Interviewer: The target is a bacterial ferredoxin: MAMVVTEPCFGCKFTDCVVVCPTECFHEGESMLFINPDECIDCGACVPECPVSAIFYEGDVPAAWKGYVELNREMAPVCPPIRERKAPLPERERLPDETGGGDRMNGR

The starting antibody Fv, numbered sequentially along each chain, is: VH: EVQLQQSGAELVRPGALVKLSCKASGFTITGYLIHWVKQRPEQGLEWIGWIKPSSGYTIYDPRFRGKASITADTSSNTAYLQLSSLTSEDAAVYYCATLGLGLFGPTDYWGQGTTLTVSA VL: DIQMTQSPSSLFASLGGKVTITCKASQDTQNFLAWFQHKPGKGPRLLIHYTNRLQPGIPSRFSGSGSGRDYSFSISNLEPEDIATYYCLQAYEGYTFGGGTKLEIK

Predicted structure:
Amino acid sequence: MAMVVTEPCFGCKFTDCVVVCPTECFHEGESMLFINPDECIDCGACVPECPVSAIFYEGDVPAAWKGYVELNREMAPVCPPIRERKAPLPERERLPDETGGGDRMNGR
Amino acid sequence: EVQLQQSGAELVRPGALVKLSCKASGFTITGYLIHWVKQRPEQGLEWIGWIKPSSGYTIYDPRFRGKASITADTSSNTAYLQLSSLTSEDAAVYYCATLGLGLFGPTDYWGQGTTLTVSA
Amino acid sequence: DIQMTQSPSSLFASLGGKVTITCKASQDTQNFLAWFQHKPGKGPRLLIHYTNRLQPGIPSRFSGSGSGRDYSFSISNLEPEDIATYYCLQAYEGYTFGGGTKLEIK
Repeated sequence: MAMVVTEPCFGCKFTDCVVVCPTECFHEGESMLFINPDECIDCGACVPECPVSAIFYEGDVPAAWKGYVELNREMAPVCPPIRERKAPLPERERLPDETGGGDRMNGR
Repeated sequence: EVQLQQSGAELVRPGALVKLSCKASGFTITGYLIHWVKQRPEQGLEWIGWIKPSSGYTIYDPRFRGKASITADTSSNTAYLQLSSLTSEDAAVYYCATLGLGLFGPTDYWGQGTTLTVSA
Repeated sequence: DIQMTQSPSSLFASLGGKVTITCKASQDTQNFLAWFQHKPGKGPRLLIHYTNRLQPGIPSRFSGSGSGRDYSFSISNLEPEDIATYYCLQAYEGYTFGGGTKLEIK
């Protein structure tokens, strides 16, 4: 069981959660962060730190966002770790207003 | 144009097994979850499950565990729904879809449906 | 498992008018509630997700609202192409469709 970064992080990448993680299990993708489930200890400290409420305990992930459980598992090992707070993504890259959804589940 | 193209109508015997197909054109299924939905005339819509084709990971509604098996073949850009031990309760129209609930942008693609008839 | 009660089961309405359809969940769905349009011979079409987020290309005369267990869907300025069956779908814990509402326009 692990915490999972879900849809609200996509296109935002607020990194407030990163600094409170005791195992430093966050990894940085181009459009969102990912938690490595093998490194996470289920402490939950990151949950209240996310300004867009993107982080859930795996058992609490809404059905609509269950695909993010697998996405975090797949992407975390292939993305660089992130241990420090960074600026979020520019607003123009958040929530594209007319895309067809494209390859979203591939962690674009 | 984006579309999901489903296999044609099936007439099968009770106790048999059937495999329905859902081929994507205009996009690659590895970027989506592919859902299957059952429609019976008097009971409306029921969600069966989804597959993440890139990994093969699946989730099913508990009512369909042991009945349904969802697979995907990324090389042919096709998802499949296999139904086993068919009974009259399985006679329905079956849809595949991307849904896109809670994803950014529009990803709502649906197949045309496949009618499954189970002969007495 | 979350049960969805959709009302009414059928409606008659006039062109240019407004209709409202409701769905009540057996437990809080945290706004993970979608609305679909379904016409015979075609697959369903997603209109609204996450309670009130209109899909691209869907006219603004379609709207949704609600929270917790109680959700509503409205169509204003009804047009002939709106003849369809409408379904809600909760996607918070599993996926559960409402029973559907058949809309007829006179």

Designer: All structures and all verdicts on binding here are computed, not measured.

Interviewer: What does heavy-chain T30→Y do in CDR-H1?

Designer: Predicted affinity is essentially unchanged. Neither side chain holds a steady target contact. Light-chain R53 gains a salt bridge to target E7 without apparent benefit, and the starting design remains the baseline.

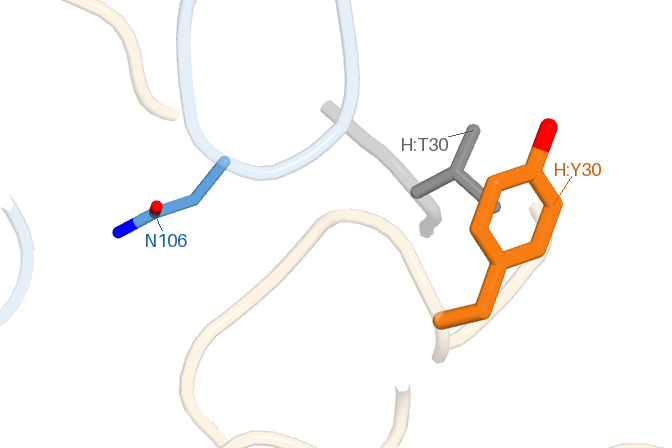
Heavy-chain T30→Y near target N106, with the old side chain gray, the new one orange and target residues blue. Dashes in these pictures mark polar contacts in a single prediction; the text counts only contacts that most of the models share.

Interviewer: And heavy-chain K52→R, in CDR-H2?

Designer: It is predicted to strengthen binding and becomes the baseline. Lysine rests against target E70 and forms a salt bridge with E74. In a shifted pose, arginine keeps both contacts, reaches target L71 and hydrogen-bonds to the M105 backbone. Its broad guanidinium group probably lets it engage this acidic helix and a nearby loop together.

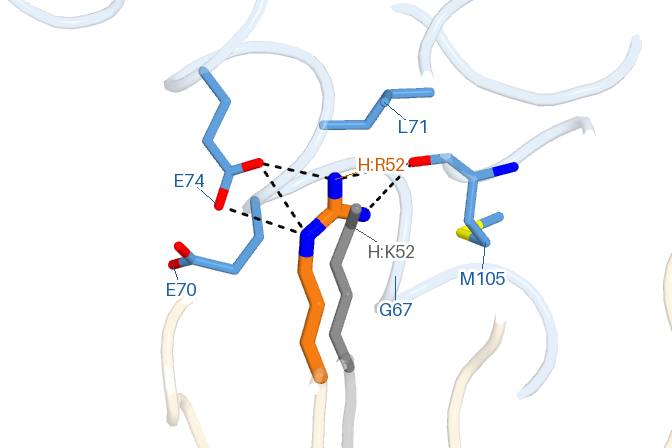
Heavy-chain K52→R with target E70, L71, E74 and M105.

Interviewer: What about heavy-chain R52→I?

Designer: Predicted affinity decreases sharply, and no reliable pose emerges. Isoleucine's short hydrocarbon side chain can supply neither the salt bridge nor the hydrogen bond, a likely reason. Arginine stays.

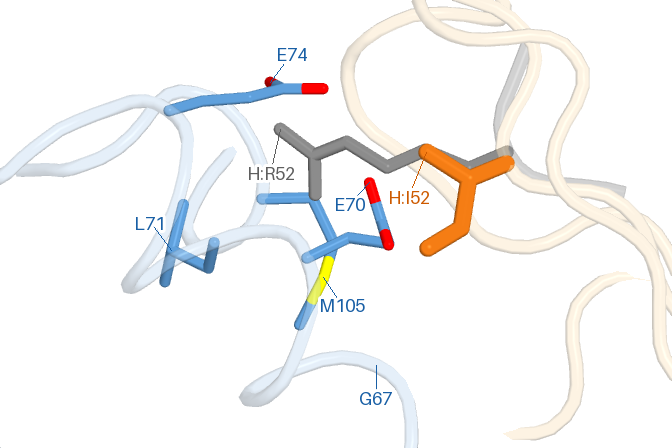
Heavy-chain R52→I, laid onto the baseline pose, with target E70, E74 and M105.

Interviewer: Suppose heavy-chain R52→Y comes with heavy-chain F104→T, in CDR-H3.

Designer: That is a large predicted loss, with the binding position left uncertain. The pair removes arginine's charge and the ring that lies against target E7, F10 and R104. This trial cannot separate their effects.

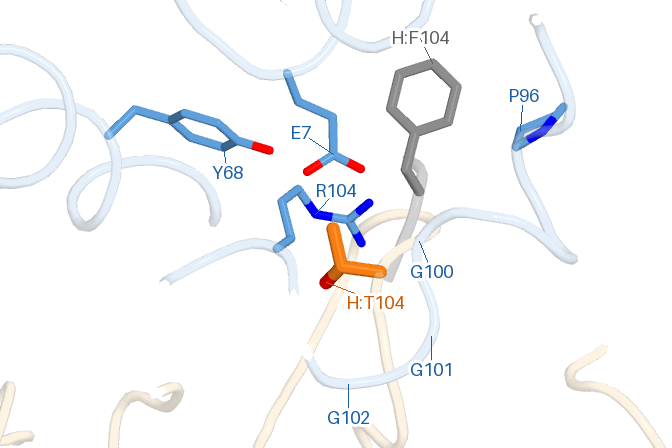
Heavy-chain F104→T, overlaid on the baseline pose, with target E7 and R104.

Interviewer: How does light-chain E93→P fare in CDR-L3?

Designer: It is predicted to weaken binding greatly, leaving no dependable complex. The glutamate only grazes target A63, but its neighbours, light-chain A91 and Y92, hydrogen-bond to that residue backbone to backbone. Proline restricts backbone geometry and may distort this pairing.

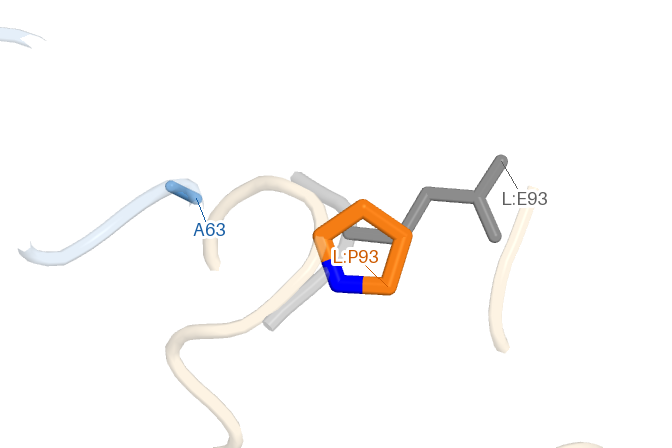
Light-chain E93→P, placed on the baseline pose, with target A63.

Interviewer: What if heavy-chain F104→Y is combined with light-chain A91→M?

Designer: The predicted loss is large, and the placement is unreliable. In the baseline, the alanine sits against target A64 while its backbone bonds to A63 and A64. Methionine could crowd that close approach, though the CDR-H3 ring changes too.

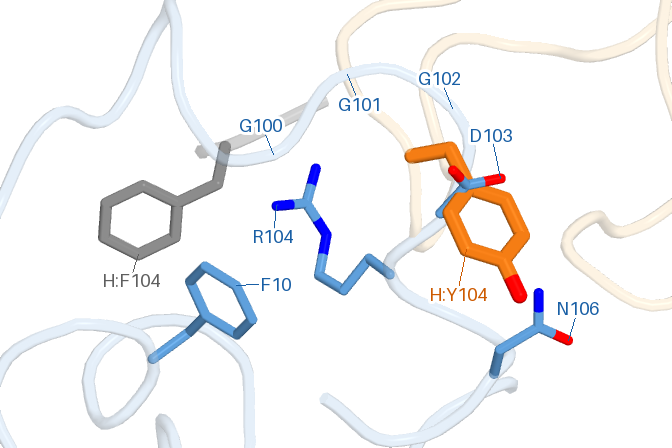
Heavy-chain F104→Y, laid onto the baseline pose, with target F10, D103 and R104.

Interviewer: And heavy-chain F104→Y alone?

Designer: Predicted affinity increases, giving a new baseline. The ring leaves target E7, F10 and R104 for P96, and proline is a good partner for an aromatic face. Heavy-chain R52 exchanges packing against target E70 for a salt bridge with it, and heavy-chain S55 adds a hydrogen bond to E70, so the benefit may be partly indirect. This also implicates light-chain A91→M in the previous trial.

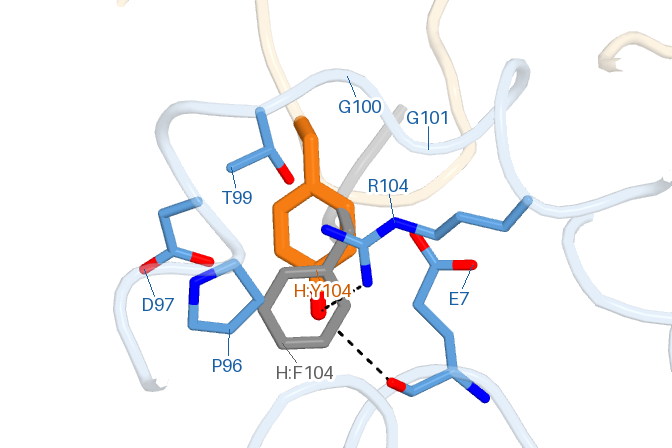
Heavy-chain F104→Y with target E7, P96 and R104.

Interviewer: What happens with heavy-chain W50→K, in CDR-H2?

Designer: Predicted affinity falls steeply, with no trustworthy pose. Tryptophan lies across target K66 and G67, where glycine leaves the helix surface open to a flat ring. Lysine gives up that broad face and would likely bring like charges together at K66.

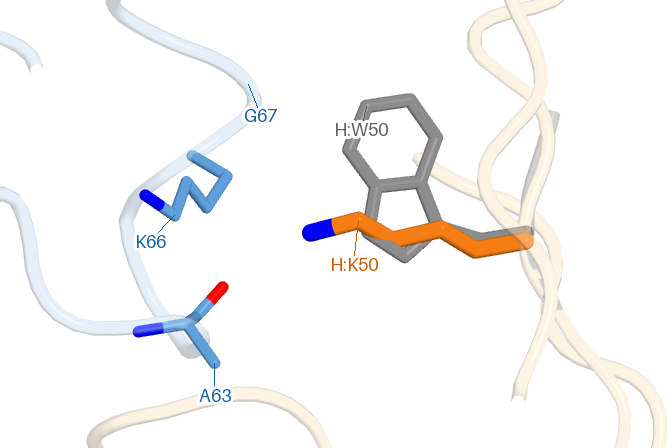
Heavy-chain W50→K, overlaid on the baseline pose, with target K66 and G67.

Interviewer: What does heavy-chain R52→Y do by itself?

Designer: It is predicted to weaken binding severely, and the complex cannot be placed with confidence. Arginine now pairs with target E70 and E74 as well as holding M105. Tyrosine offers bulk and a hydroxyl but, like isoleucine, no positive charge, which this position appears to need.

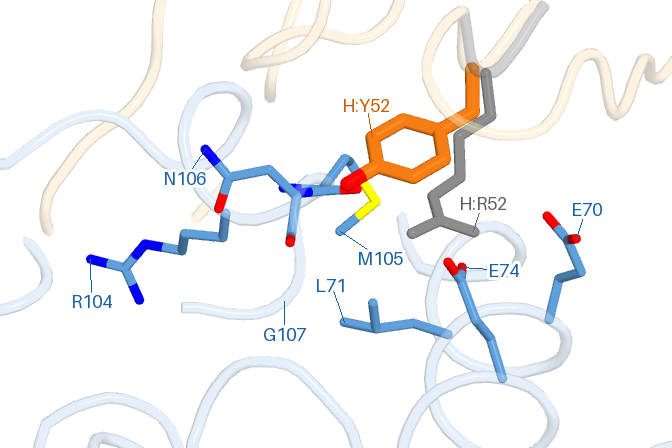
Heavy-chain R52→Y, placed on the baseline pose, with target E70, E74 and M105.

Interviewer: How about heavy-chain Y104→K?

Designer: A large predicted loss follows, without a credible pose. A flexible, charged side chain probably cannot replace the ring against target P96. The baseline keeps tyrosine.

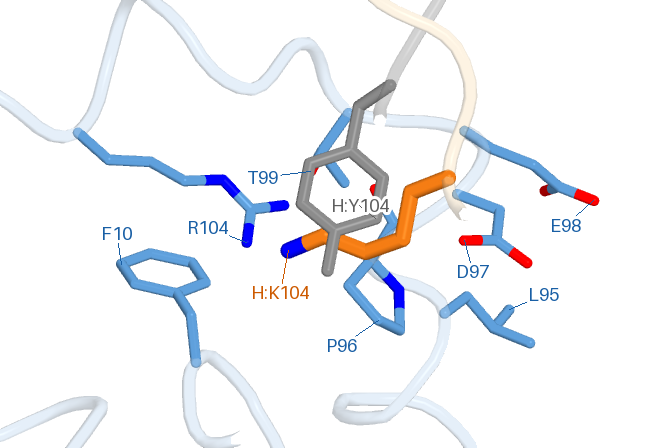
Heavy-chain Y104→K, laid onto the baseline pose, with target P96, D97 and E98.

Interviewer: Take light-chain F32→K, in CDR-L1, together with light-chain E93→Y.

Designer: Predicted affinity decreases greatly, and the pose is unresolved. The phenylalanine covers target P62, A64 and W65, a nonpolar patch ill suited to lysine, whereas the glutamate merely brushes A63. That makes the lost ring the likelier cause, though neither substitution is isolated.

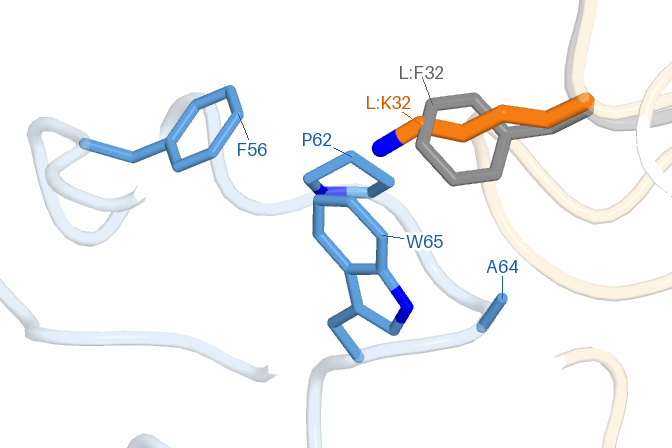
Light-chain F32→K, overlaid on the baseline pose, with target P62, A64 and W65.

Interviewer: What comes of heavy-chain G102→L, in CDR-H3, with light-chain Y95→F, in CDR-L3?

Designer: The pair is a predicted gain, and both enter the baseline. Glycine hardly reaches target E7 and W65, while leucine packs against target E7, G102 and R104, plausibly filling empty space. Phenylalanine gives up tyrosine's hydrogen bond to the target A63 backbone but contacts A64 as well as A63. Heavy-chain Y104 also gains a backbone hydrogen bond to target R104. Neither substitution can be credited alone.

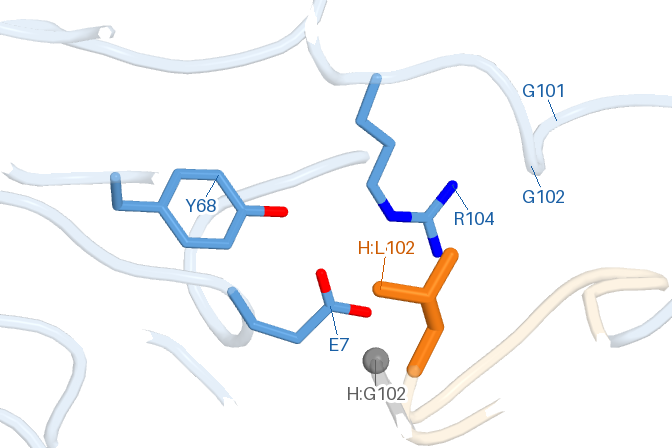
Heavy-chain G102→L with target E7, G102 and R104.

Interviewer: And light-chain G94→N, also in CDR-L3?

Designer: It is predicted to weaken binding. Both residues only skim target A63, yet the pose shifts: heavy-chain Y32 leaves target G102 and D103, and heavy-chain S54 loses its hydrogen bond to the target M105 backbone. Local contacts don't explain this; the loop may need glycine's flexibility.

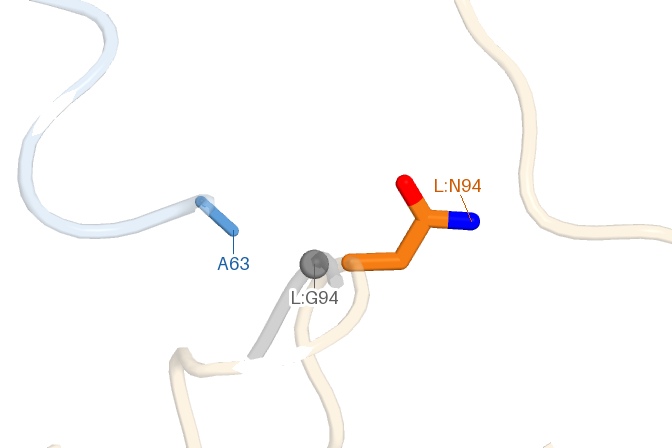
Light-chain G94→N beside target A63.

Interviewer: What does light-chain N31→K do in CDR-L1?

Designer: It brings a large predicted loss. Neither residue steadily touches the target, so why the pose moves is unclear. Heavy-chain L102 picks up target W65 and Y68, and heavy-chain Y104 picks up target F10. However, heavy-chain G31 loses its backbone bonds to target R104 and M105, and heavy-chain Y32 leaves target G102. The new packing apparently cannot compensate.

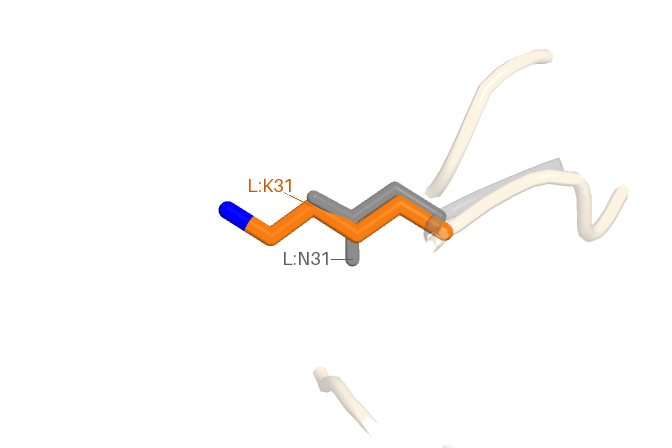
Light-chain N31→K, with the old binder laid onto the new pose and no target residue close enough to draw.

Interviewer: What about heavy-chain G31→A with heavy-chain L33→S, both in CDR-H1?

Designer: Predicted affinity decreases. Glycine's backbone bonds to target R104 and M105 give way to glancing contacts, and serine loses leucine's packing against target G67 and M105. Heavy-chain Y32 and W50 lose contacts too. The added methyl may obstruct the backbone pairing, and serine may leave a gap, but their shares are unknown.

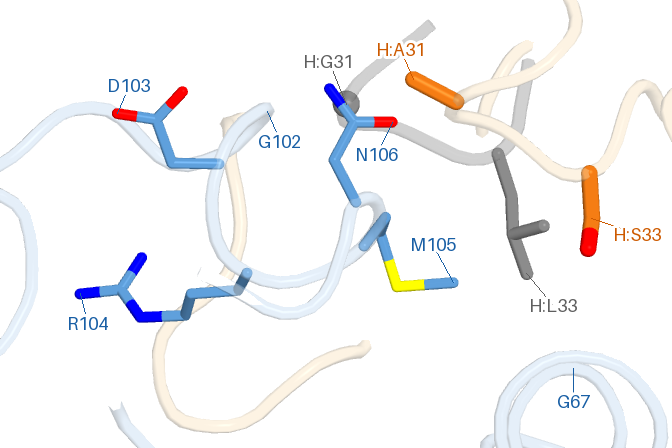
Heavy-chain G31→A and L33→S with target G67, R104 and M105.

Interviewer: Which design comes out best?

Designer: The one carrying heavy-chain K52→R, G102→L and F104→Y with light-chain Y95→F. It shows a large predicted gain over the start, and its modelled interface is moderately confident.

Its sequence is: VH: EVQLQQSGAELVRPGALVKLSCKASGFTITGYLIHWVKQRPEQGLEWIGWIRPSSGYTIYDPRFRGKASITADTSSNTAYLQLSSLTSEDAAVYYCATLGLLLYGPTDYWGQGTTLTVSA VL: DIQMTQSPSSLFASLGGKVTITCKASQDTQNFLAWFQHKPGKGPRLLIHYTNRLQPGIPSRFSGSGSGRDYSFSISNLEPEDIATYYCLQAYEGFTFGGGTKLEIK

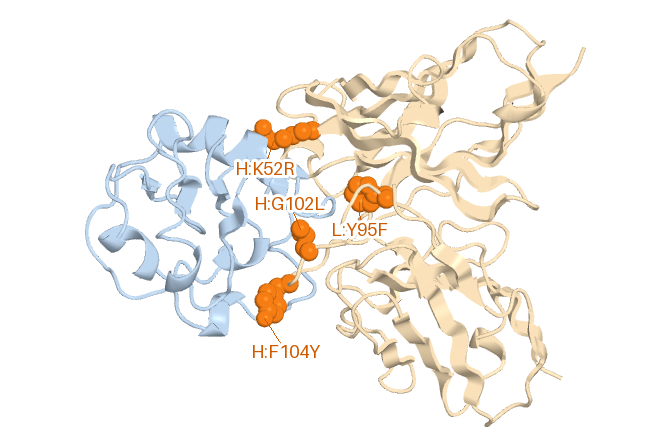
The final complex, with the target pale blue, the binder pale orange and side chains that differ from the start as orange spheres.

Interviewer: So what does this target want from a binder?

Designer: At the target helix, the predictions favor arginine at heavy-chain 52 for E70 and E74, and tryptophan at heavy-chain 50 over K66 and G67. For the target loop from P62 to W65, they favor phenylalanine at light-chain 32, a small residue at light-chain 91, and intact backbone pairing through light-chain 91 and 92.

Toward the target's C-terminal tail, they favor keeping heavy-chain G31 and L33 against R104 and M105, and tyrosine at heavy-chain 104. Leucine at heavy-chain 102 and phenylalanine at light-chain 95 are supported as a pair.

They argue against uncharged residues at heavy-chain 52, lysine in place of the interface rings, and proline at light-chain 93. Even light-chain N31 and G94, with little or no target contact, seem best left alone, since the substitutions tried there shift the modelled pose and cost heavy-chain contacts with the tail.